# Refining a minibinder against acyl carrier protein

The target is a bacterial acyl carrier protein.

Target sequence: MDRNGLRRELLELLYQDTGQRYEHLEDCVTLREGLGLDSVDLVSLVMQIESRYQIRLDSKELQSVEKVGDLLDLLERKVVASPAARAA

Starting binder sequence: QEEEEEEERRRRKVLRILRRLRREFPGSSPLIEALIRAVEDEDVDEEELDELLSEVEQETDDEFKFEAKLVIEYLRSRR

Here is the predicted structure of the unmutated complex.
Amino acid sequence: MDRNGLRRELLELLYQDTGQRYEHLEDCVTLREGLGLDSVDLVSLVMQIESRYQIRLDSKELQSVEKVGDLLDLLERKVVASPAARAA
Amino acid sequence: QEEEEEEERRRRKVLRILRRLRREFPGSSPLIEALIRAVEDEDVDEEELDELLSEVEQETDDEFKFEAKLVIEYLRSRR
Repeated sequence: MDRNGLRRELLELLYQDTGQRYEHLEDCVTLREGLGLDSVDLVSLVMQIESRYQIRLDSKELQSVEKVGDLLDLLERKVVASPAARAA
Repeated sequence: QEEEEEEERRRRKVLRILRRLRREFPGSSPLIEALIRAVEDEDVDEEELDELLSEVEQETDDEFKFEAKLVIEYLRSRR
């Protein structure tokens, strides 16, 4: 799974959670202000990511995630570093 | 109708959070079940929410406490 694949799946999860369709998730877009996500939205999104890729994202790691690019960087490290998730 | 759909999406997100917590923290299952019932029951009052918050504060796992408090914030804002 590459970064563009992760971006596309993030778009799907955001649509499921917010009902909004985003055509582009540029790395510089902020999750809260740019996408309009509150804390419930973010936790729900994170939990869907953890379930889909069978990984865990700690709240301390997530506190440094402010933009789409930050989230994608974290996912690349967790998903690429977890061969079991890719084999699934 | 748009307001109703948005409320349903938020309710589903909160229930998804609680189902995940139930799987990860089986020792806290009674509290999690109480939170699920509170989300499903529109009659939850401030006293019940205060009791739930007190129980959440007694938990030792920081991740559980953070996420359960978000659920309680949702319940307060829905009223």

All structures and binding outcomes here are computed predictions, not measurements.

## Round 1

Against the starting design, our first reference, Ile17 to Met is predicted to make a poorer binder. Ile17, in the binder's first helix, rests against target Val43 and Met47, whereas the methionine variant cannot be placed reliably on the target. A compact, branched side chain may suit this hydrophobic patch better than a long, flexible one. Ile17 stays.

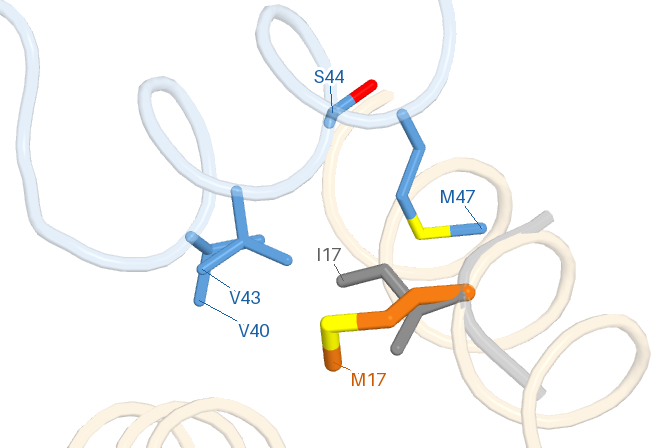
Ile17 to Met, with the old side chain gray, the new one orange, and target Val40, Val43, Ser44 and Met47 blue. Throughout, dashed lines are the polar contacts of just the one model drawn; the discussion ignores those that don't recur across predictions.

## Round 2

The binder bearing Lys13 to Arg and Arg16 to Ala is expected to engage the target less tightly than the reference does. On helix 1, Lys13 forms a salt bridge with target Asp41, while Arg16 pairs with target Asp17 and hydrogen-bonds to target Ser44. The variant has no dependable bound arrangement. Removing a positive charge beside an acidic surface could explain the loss, but the two effects cannot be separated. Neither substitution is kept.

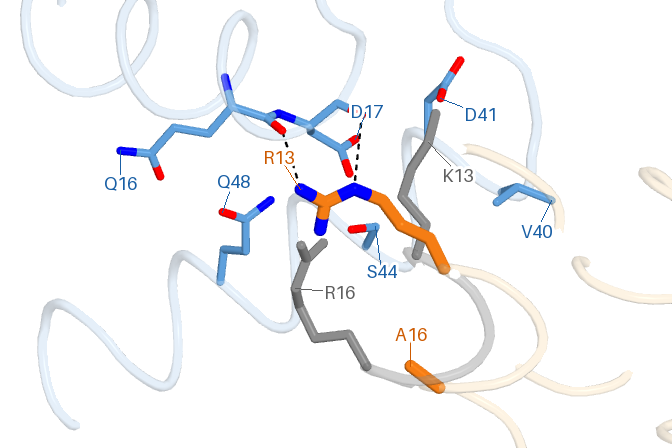
Lys13 to Arg and Arg16 to Ala, near target Asp17, Asp41 and Ser44.

## Round 3

With Lys13 to His and Val14 to Ala, predicted binding deteriorates. In the reference, Lys13 reaches target Asp41 and the backbone of target Asp17, and Val14 lies against target Val40. How the variant sits is uncertain. Histidine is shorter than lysine and mostly uncharged, and alanine offers less hydrophobic surface than valine, so either could be responsible. Both are dropped.

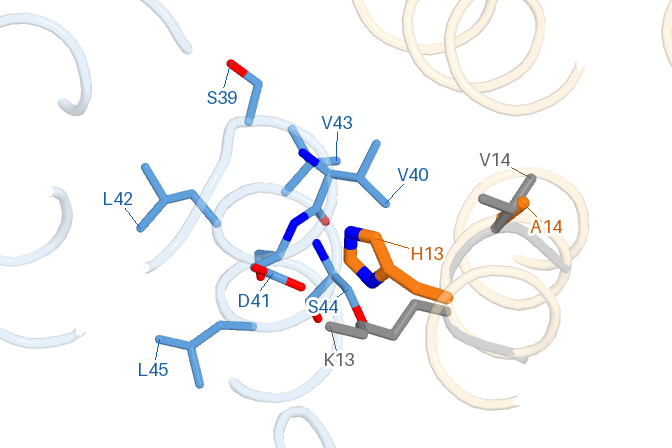
Lys13 to His and Val14 to Ala, laid onto the reference pose near target Val40, Asp41 and Ser44.

## Round 4

The computed effect of Glu63 to Lys is favorable. Glu63, in helix 4 of the binder, hydrogen-bonds to target Ser59. Lysine instead forms a salt bridge with target Glu50 and a hydrogen bond to the backbone of target Leu57. The new charge pairing plausibly outweighs the hydrogen bonds lost here and at binder Arg9 and Arg16. This variant becomes the reference.

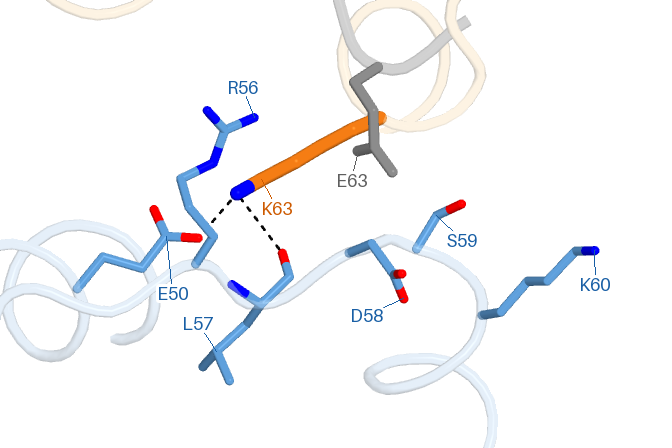
Glu63 to Lys, near target Glu50, Leu57 and Ser59.

## Round 5

Glu24 to Asp with Lys63 to Tyr moves predicted binding downward. Glu24, on helix 1, lies near the like charge of target Glu50, the residue with which binder Lys63 pairs. Tyrosine cannot supply that salt bridge, a likely cost, although the variant's placement is unresolved and the aspartate may also contribute. The reference stands.

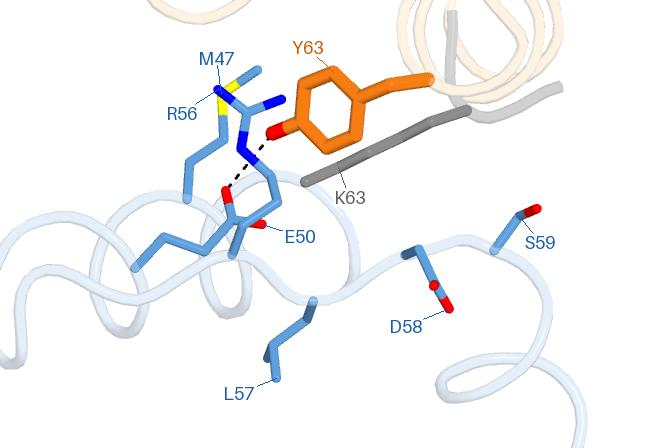
Lys63 to Tyr, near target Met47, Glu50 and Leu57.

## Round 6

Against the reference, Arg20 to Trp with Glu67 to Leu is predicted to make a better binder. On helix 1, tryptophan gives up arginine's salt bridge to target Glu50 but stays against target Met47. On helix 4, leucine meets target Val43, as the glutamate does. Binder Lys63 and Phe66 also gain contact with target Leu62.

Both substitutions replace a charged side chain with a hydrophobic one opposite a nonpolar residue, which probably makes burial less costly. Neither can be credited alone, and both enter the reference.

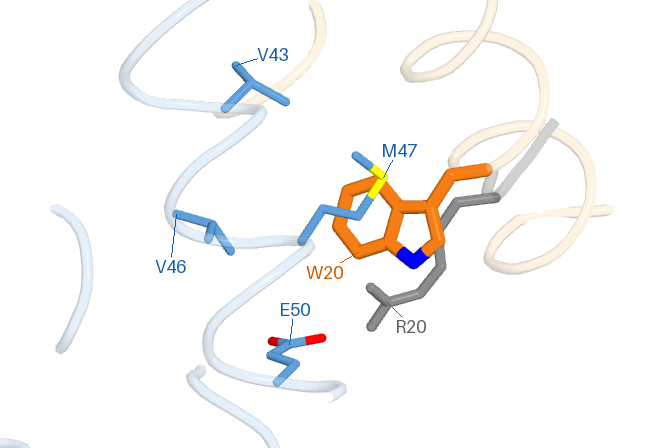
Arg20 to Trp, near target Val43, Val46, Met47 and Glu50.

## Round 7

The binder bearing Ile17 to Tyr and Glu73 to Ser is expected to hold the target far less tightly than the reference does. Tyrosine gains a hydrogen bond to target Ser44 and touches target Met47, but loses isoleucine's contact with target Val40. On helix 4, serine hydrogen-bonds to target Ser39 but forfeits glutamate's salt bridge with target Arg32. Binder Leu67 also leaves target Val43, suggesting that the bulky ring disturbs the surrounding fit. Both substitutions are discarded.

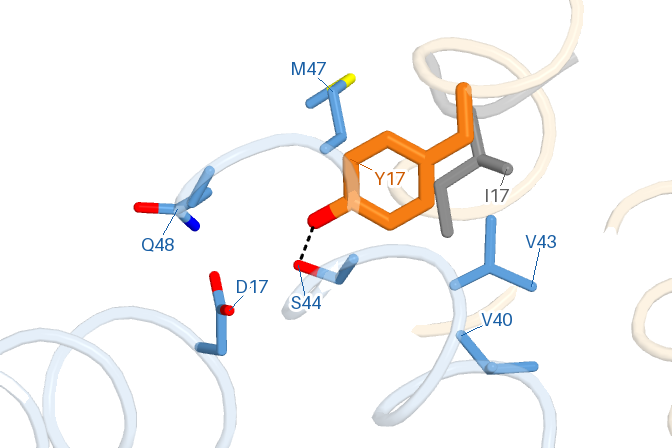
Ile17 to Tyr, near target Val40, Val43, Ser44 and Met47.

## Round 8

With Leu67 to Asn and Glu73 to Ser, predicted binding deteriorates sharply. No trustworthy complex emerges, so we reason from the reference. Asparagine would put a polar amide against target Val43, and serine would remove the charge that pairs with target Arg32. Because Ser73 also appears in round 7, neither large loss can be assigned to a single substitution. The reference is unchanged.

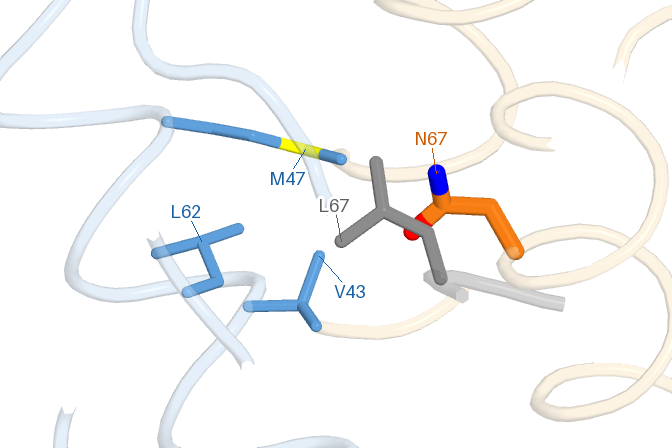
Leu67 to Asn, near target Val43, Met47 and Leu62.

## Round 9

The computed effect of Leu67 to Ile is unfavorable. Isoleucine still touches target Val43, but binder Leu70 loses its contact with that valine, and binder Lys63 no longer nestles against target Leu57. The two isomers are similarly hydrophobic, so shape seems to matter: branching nearer the backbone may alter how helix 4 settles. Leu67 is retained.

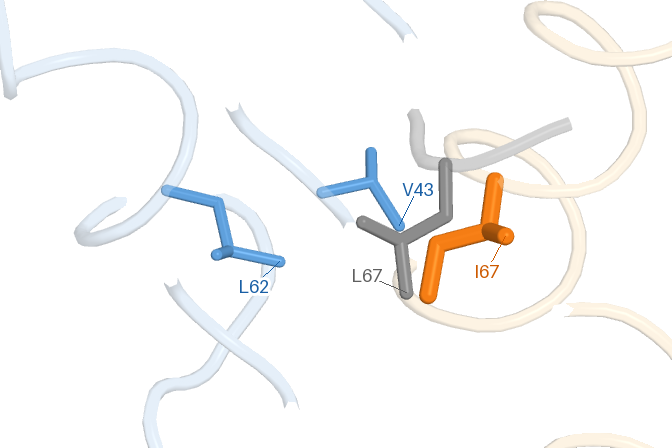
Leu67 to Ile, near target Val43 and Leu62.

## Round 10

Tyr74 to Glu moves predicted binding in neither direction. Both side chains reach target Val40 from helix 4, although glutamate also brings a like charge close to target Asp38. The aromatic ring appears dispensable, and any repulsion seems small or offset. With nothing gained, Tyr74 stays.

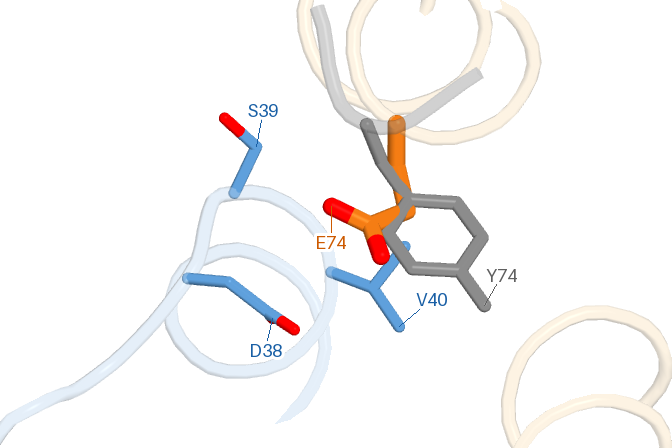
Tyr74 to Glu, near target Asp38, Ser39 and Val40.

## Round 11

Against the reference, Glu73 to Leu is predicted to leave binding about the same. Leucine loses the salt bridge with target Arg32 and only grazes target Ser39. That bridge therefore seems to add little, which shifts suspicion in rounds 7 and 8 toward binder Tyr17 and Asn67, though a cost specific to serine remains possible. Glu73 is retained.

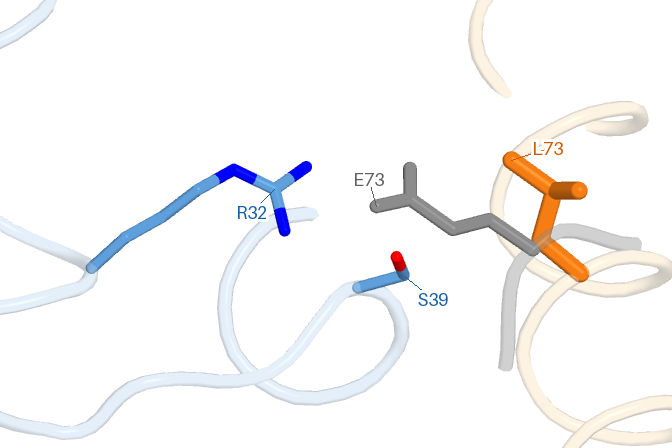
Glu73 to Leu, near target Arg32 and Ser39.

## Round 12

The binder bearing Lys13 to Arg and Phe66 to Val is expected to engage the target about as tightly as the reference does. Arginine preserves the salt bridges that Lys13 now makes with target Asp17 and Asp41. On helix 4, valine touches target Leu62 and Gln63, as phenylalanine does. Tolerance of arginine here hints that losing binder Arg16 is the greater cost in round 2, although the background differs. Neither substitution is adopted.

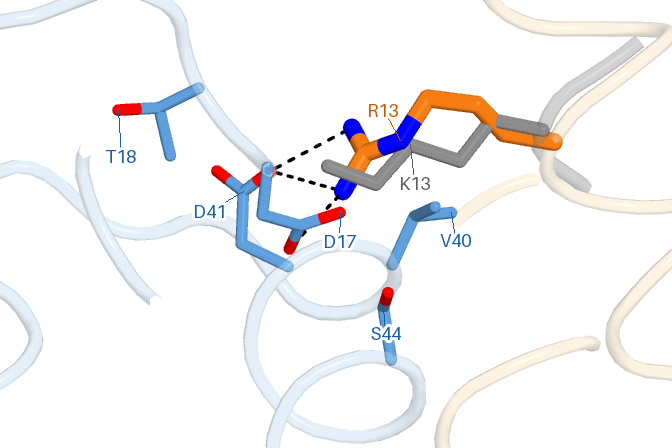
Lys13 to Arg, near target Asp17, Val40 and Asp41.

## Round 13

With Arg10 to Lys and Phe66 to Tyr, predicted binding improves. Lysine, on helix 1, maintains the salt bridge with target Asp38, and tyrosine remains against target Leu62 and Gln63. A ring with a hydroxyl could suit that partly polar surface, but the unchanged contacts do not explain the gain or show which substitution supplies it. Both join the reference.

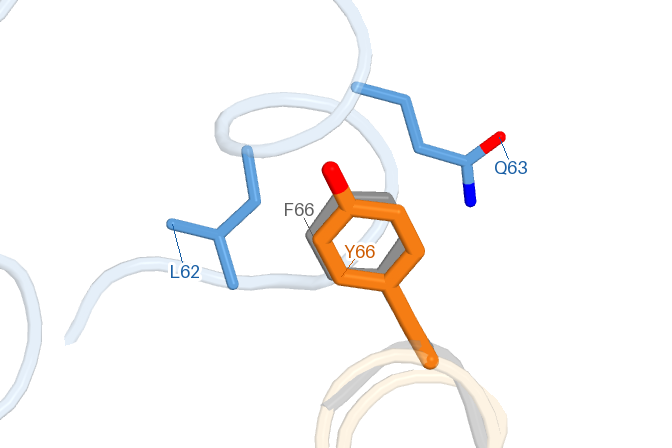
Phe66 to Tyr, near target Leu62 and Gln63.

## Round 14

Leu70 to Val sends predicted binding downward. Leu70, on helix 4, lies against target Ser39 and Val43, and its backbone hydrogen-bonds to that serine. Valine touches both residues and target Val40, but the hydrogen bond disappears, and binder Ile17 loses contact with target Val40 and Ser44. The shorter side chain may shift the binder into a poorer fit, despite new contacts along helix 1. Leu70 stays.

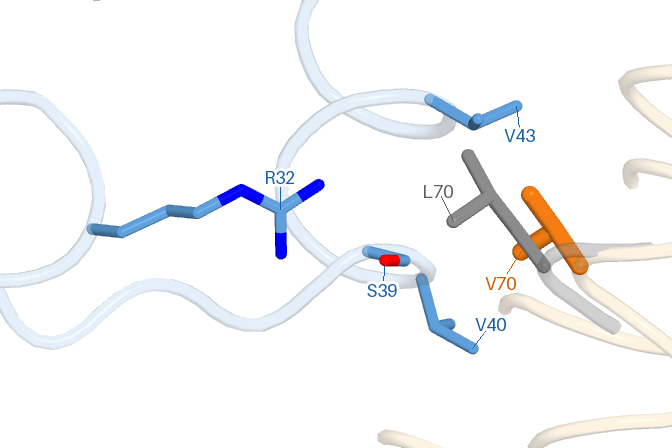
Leu70 to Val, near target Ser39, Val40 and Val43.

## Round 15

Arg12 to Gln has no appreciable computed effect. Although this position lies on helix 1, neither side chain makes lasting contact with the target, which fits the neutral result. Binder Lys10 gains a contact with target Val40 without evident benefit. The reference keeps Arg12.

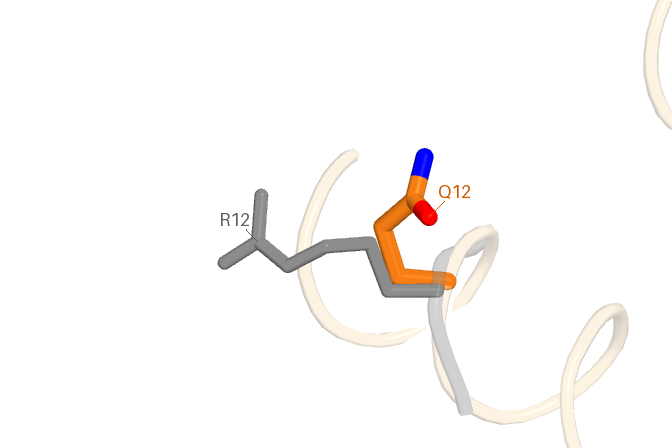
Arg12 to Gln, with no target residue near enough to be drawn.

## Round 16

Against the reference, Gln1 to Ser is predicted to make a better binder. This residue lies in the loop at the binder's N terminus, where neither side chain engages the target consistently. Elsewhere, binder Lys10 gains a salt bridge with target Asp41 and a contact with target Val40. The bridge might account for the gain, but the contacts do not show how so distant a substitution would produce it. Ser1 is carried forward.

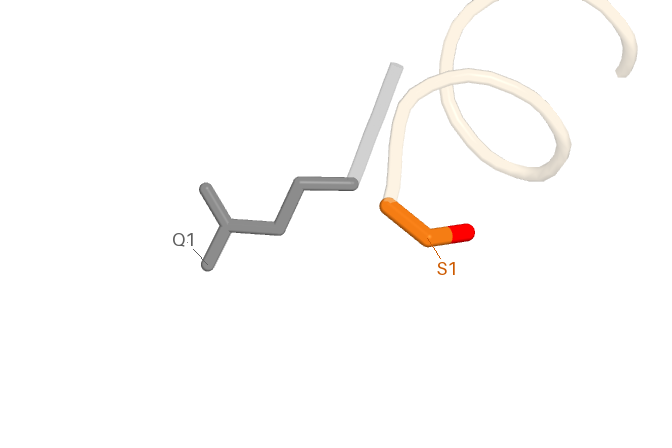
Gln1 to Ser, with no target residue close enough to show.

## Round 17

The binder bearing Arg78 to Met is expected to engage the target about as tightly as the reference does. Near the end of helix 4, neither side chain has a steady partner on the target, so the lost charge presumably matters little. Arg78 is retained.

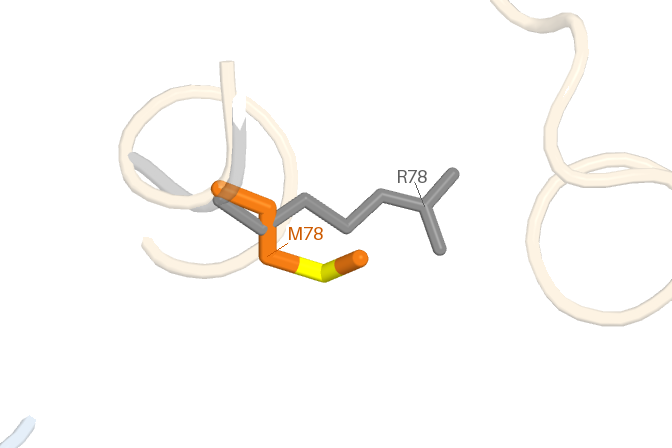
Arg78 to Met, with no target residue within drawing range.

## What the target wants from a binder

The best design is the reference from round 16, which carries Gln1 to Ser, Arg10 to Lys, Arg20 to Trp, Glu63 to Lys, Phe66 to Tyr and Glu67 to Leu. It is predicted to bind far better than the starting design, and its interface is modelled with confidence.

Final binder sequence: SEEEEEEERKRRKVLRILRWLRREFPGSSPLIEALIRAVEDEDVDEEELDELLSEVEQETDDKFKYLAKLVIEYLRSRR

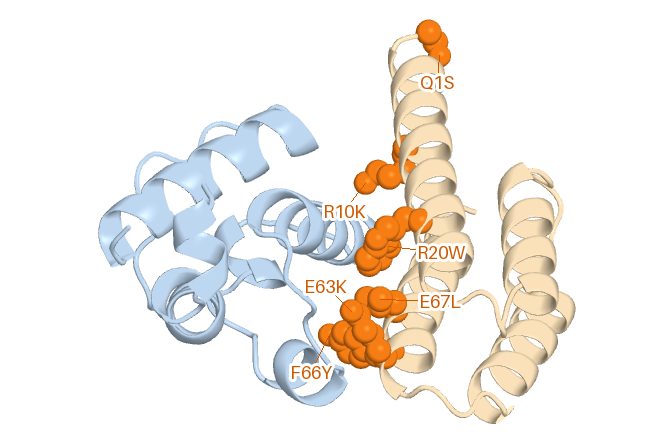
The final complex, with the target pale blue, the binder pale orange and the side chains that differ from the start as orange spheres.

The predictions favor a closely fitted hydrophobic center, in which binder Val14, Ile17, Leu67 and Leu70 cover target Val40 and Val43, and binder Trp20 meets target Met47. Around it they favor positive side chains: binder Lys10 and Lys13 face the acidic patch of target Asp17, Asp38 and Asp41, while binder Lys63 pairs with target Glu50. Binder Tyr66 extends the interface over target Leu62 and Gln63, though its benefit is seen only together with Lys10.

Binder positions 73 and 74 tolerate leucine and glutamate respectively, and the substitutions at 12 and 78 make little difference. Serine is favored at position 1, for unclear reasons.

The predictions argue against stripping positive charge from opposite the target's acidic residues, and against putting polar groups in the center. Even conservative substitutions there deserve caution: methionine at binder position 17, isoleucine at 67 and valine at 70 each weaken predicted binding, suggesting that this surface selects for side-chain shape as well as hydrophobicity.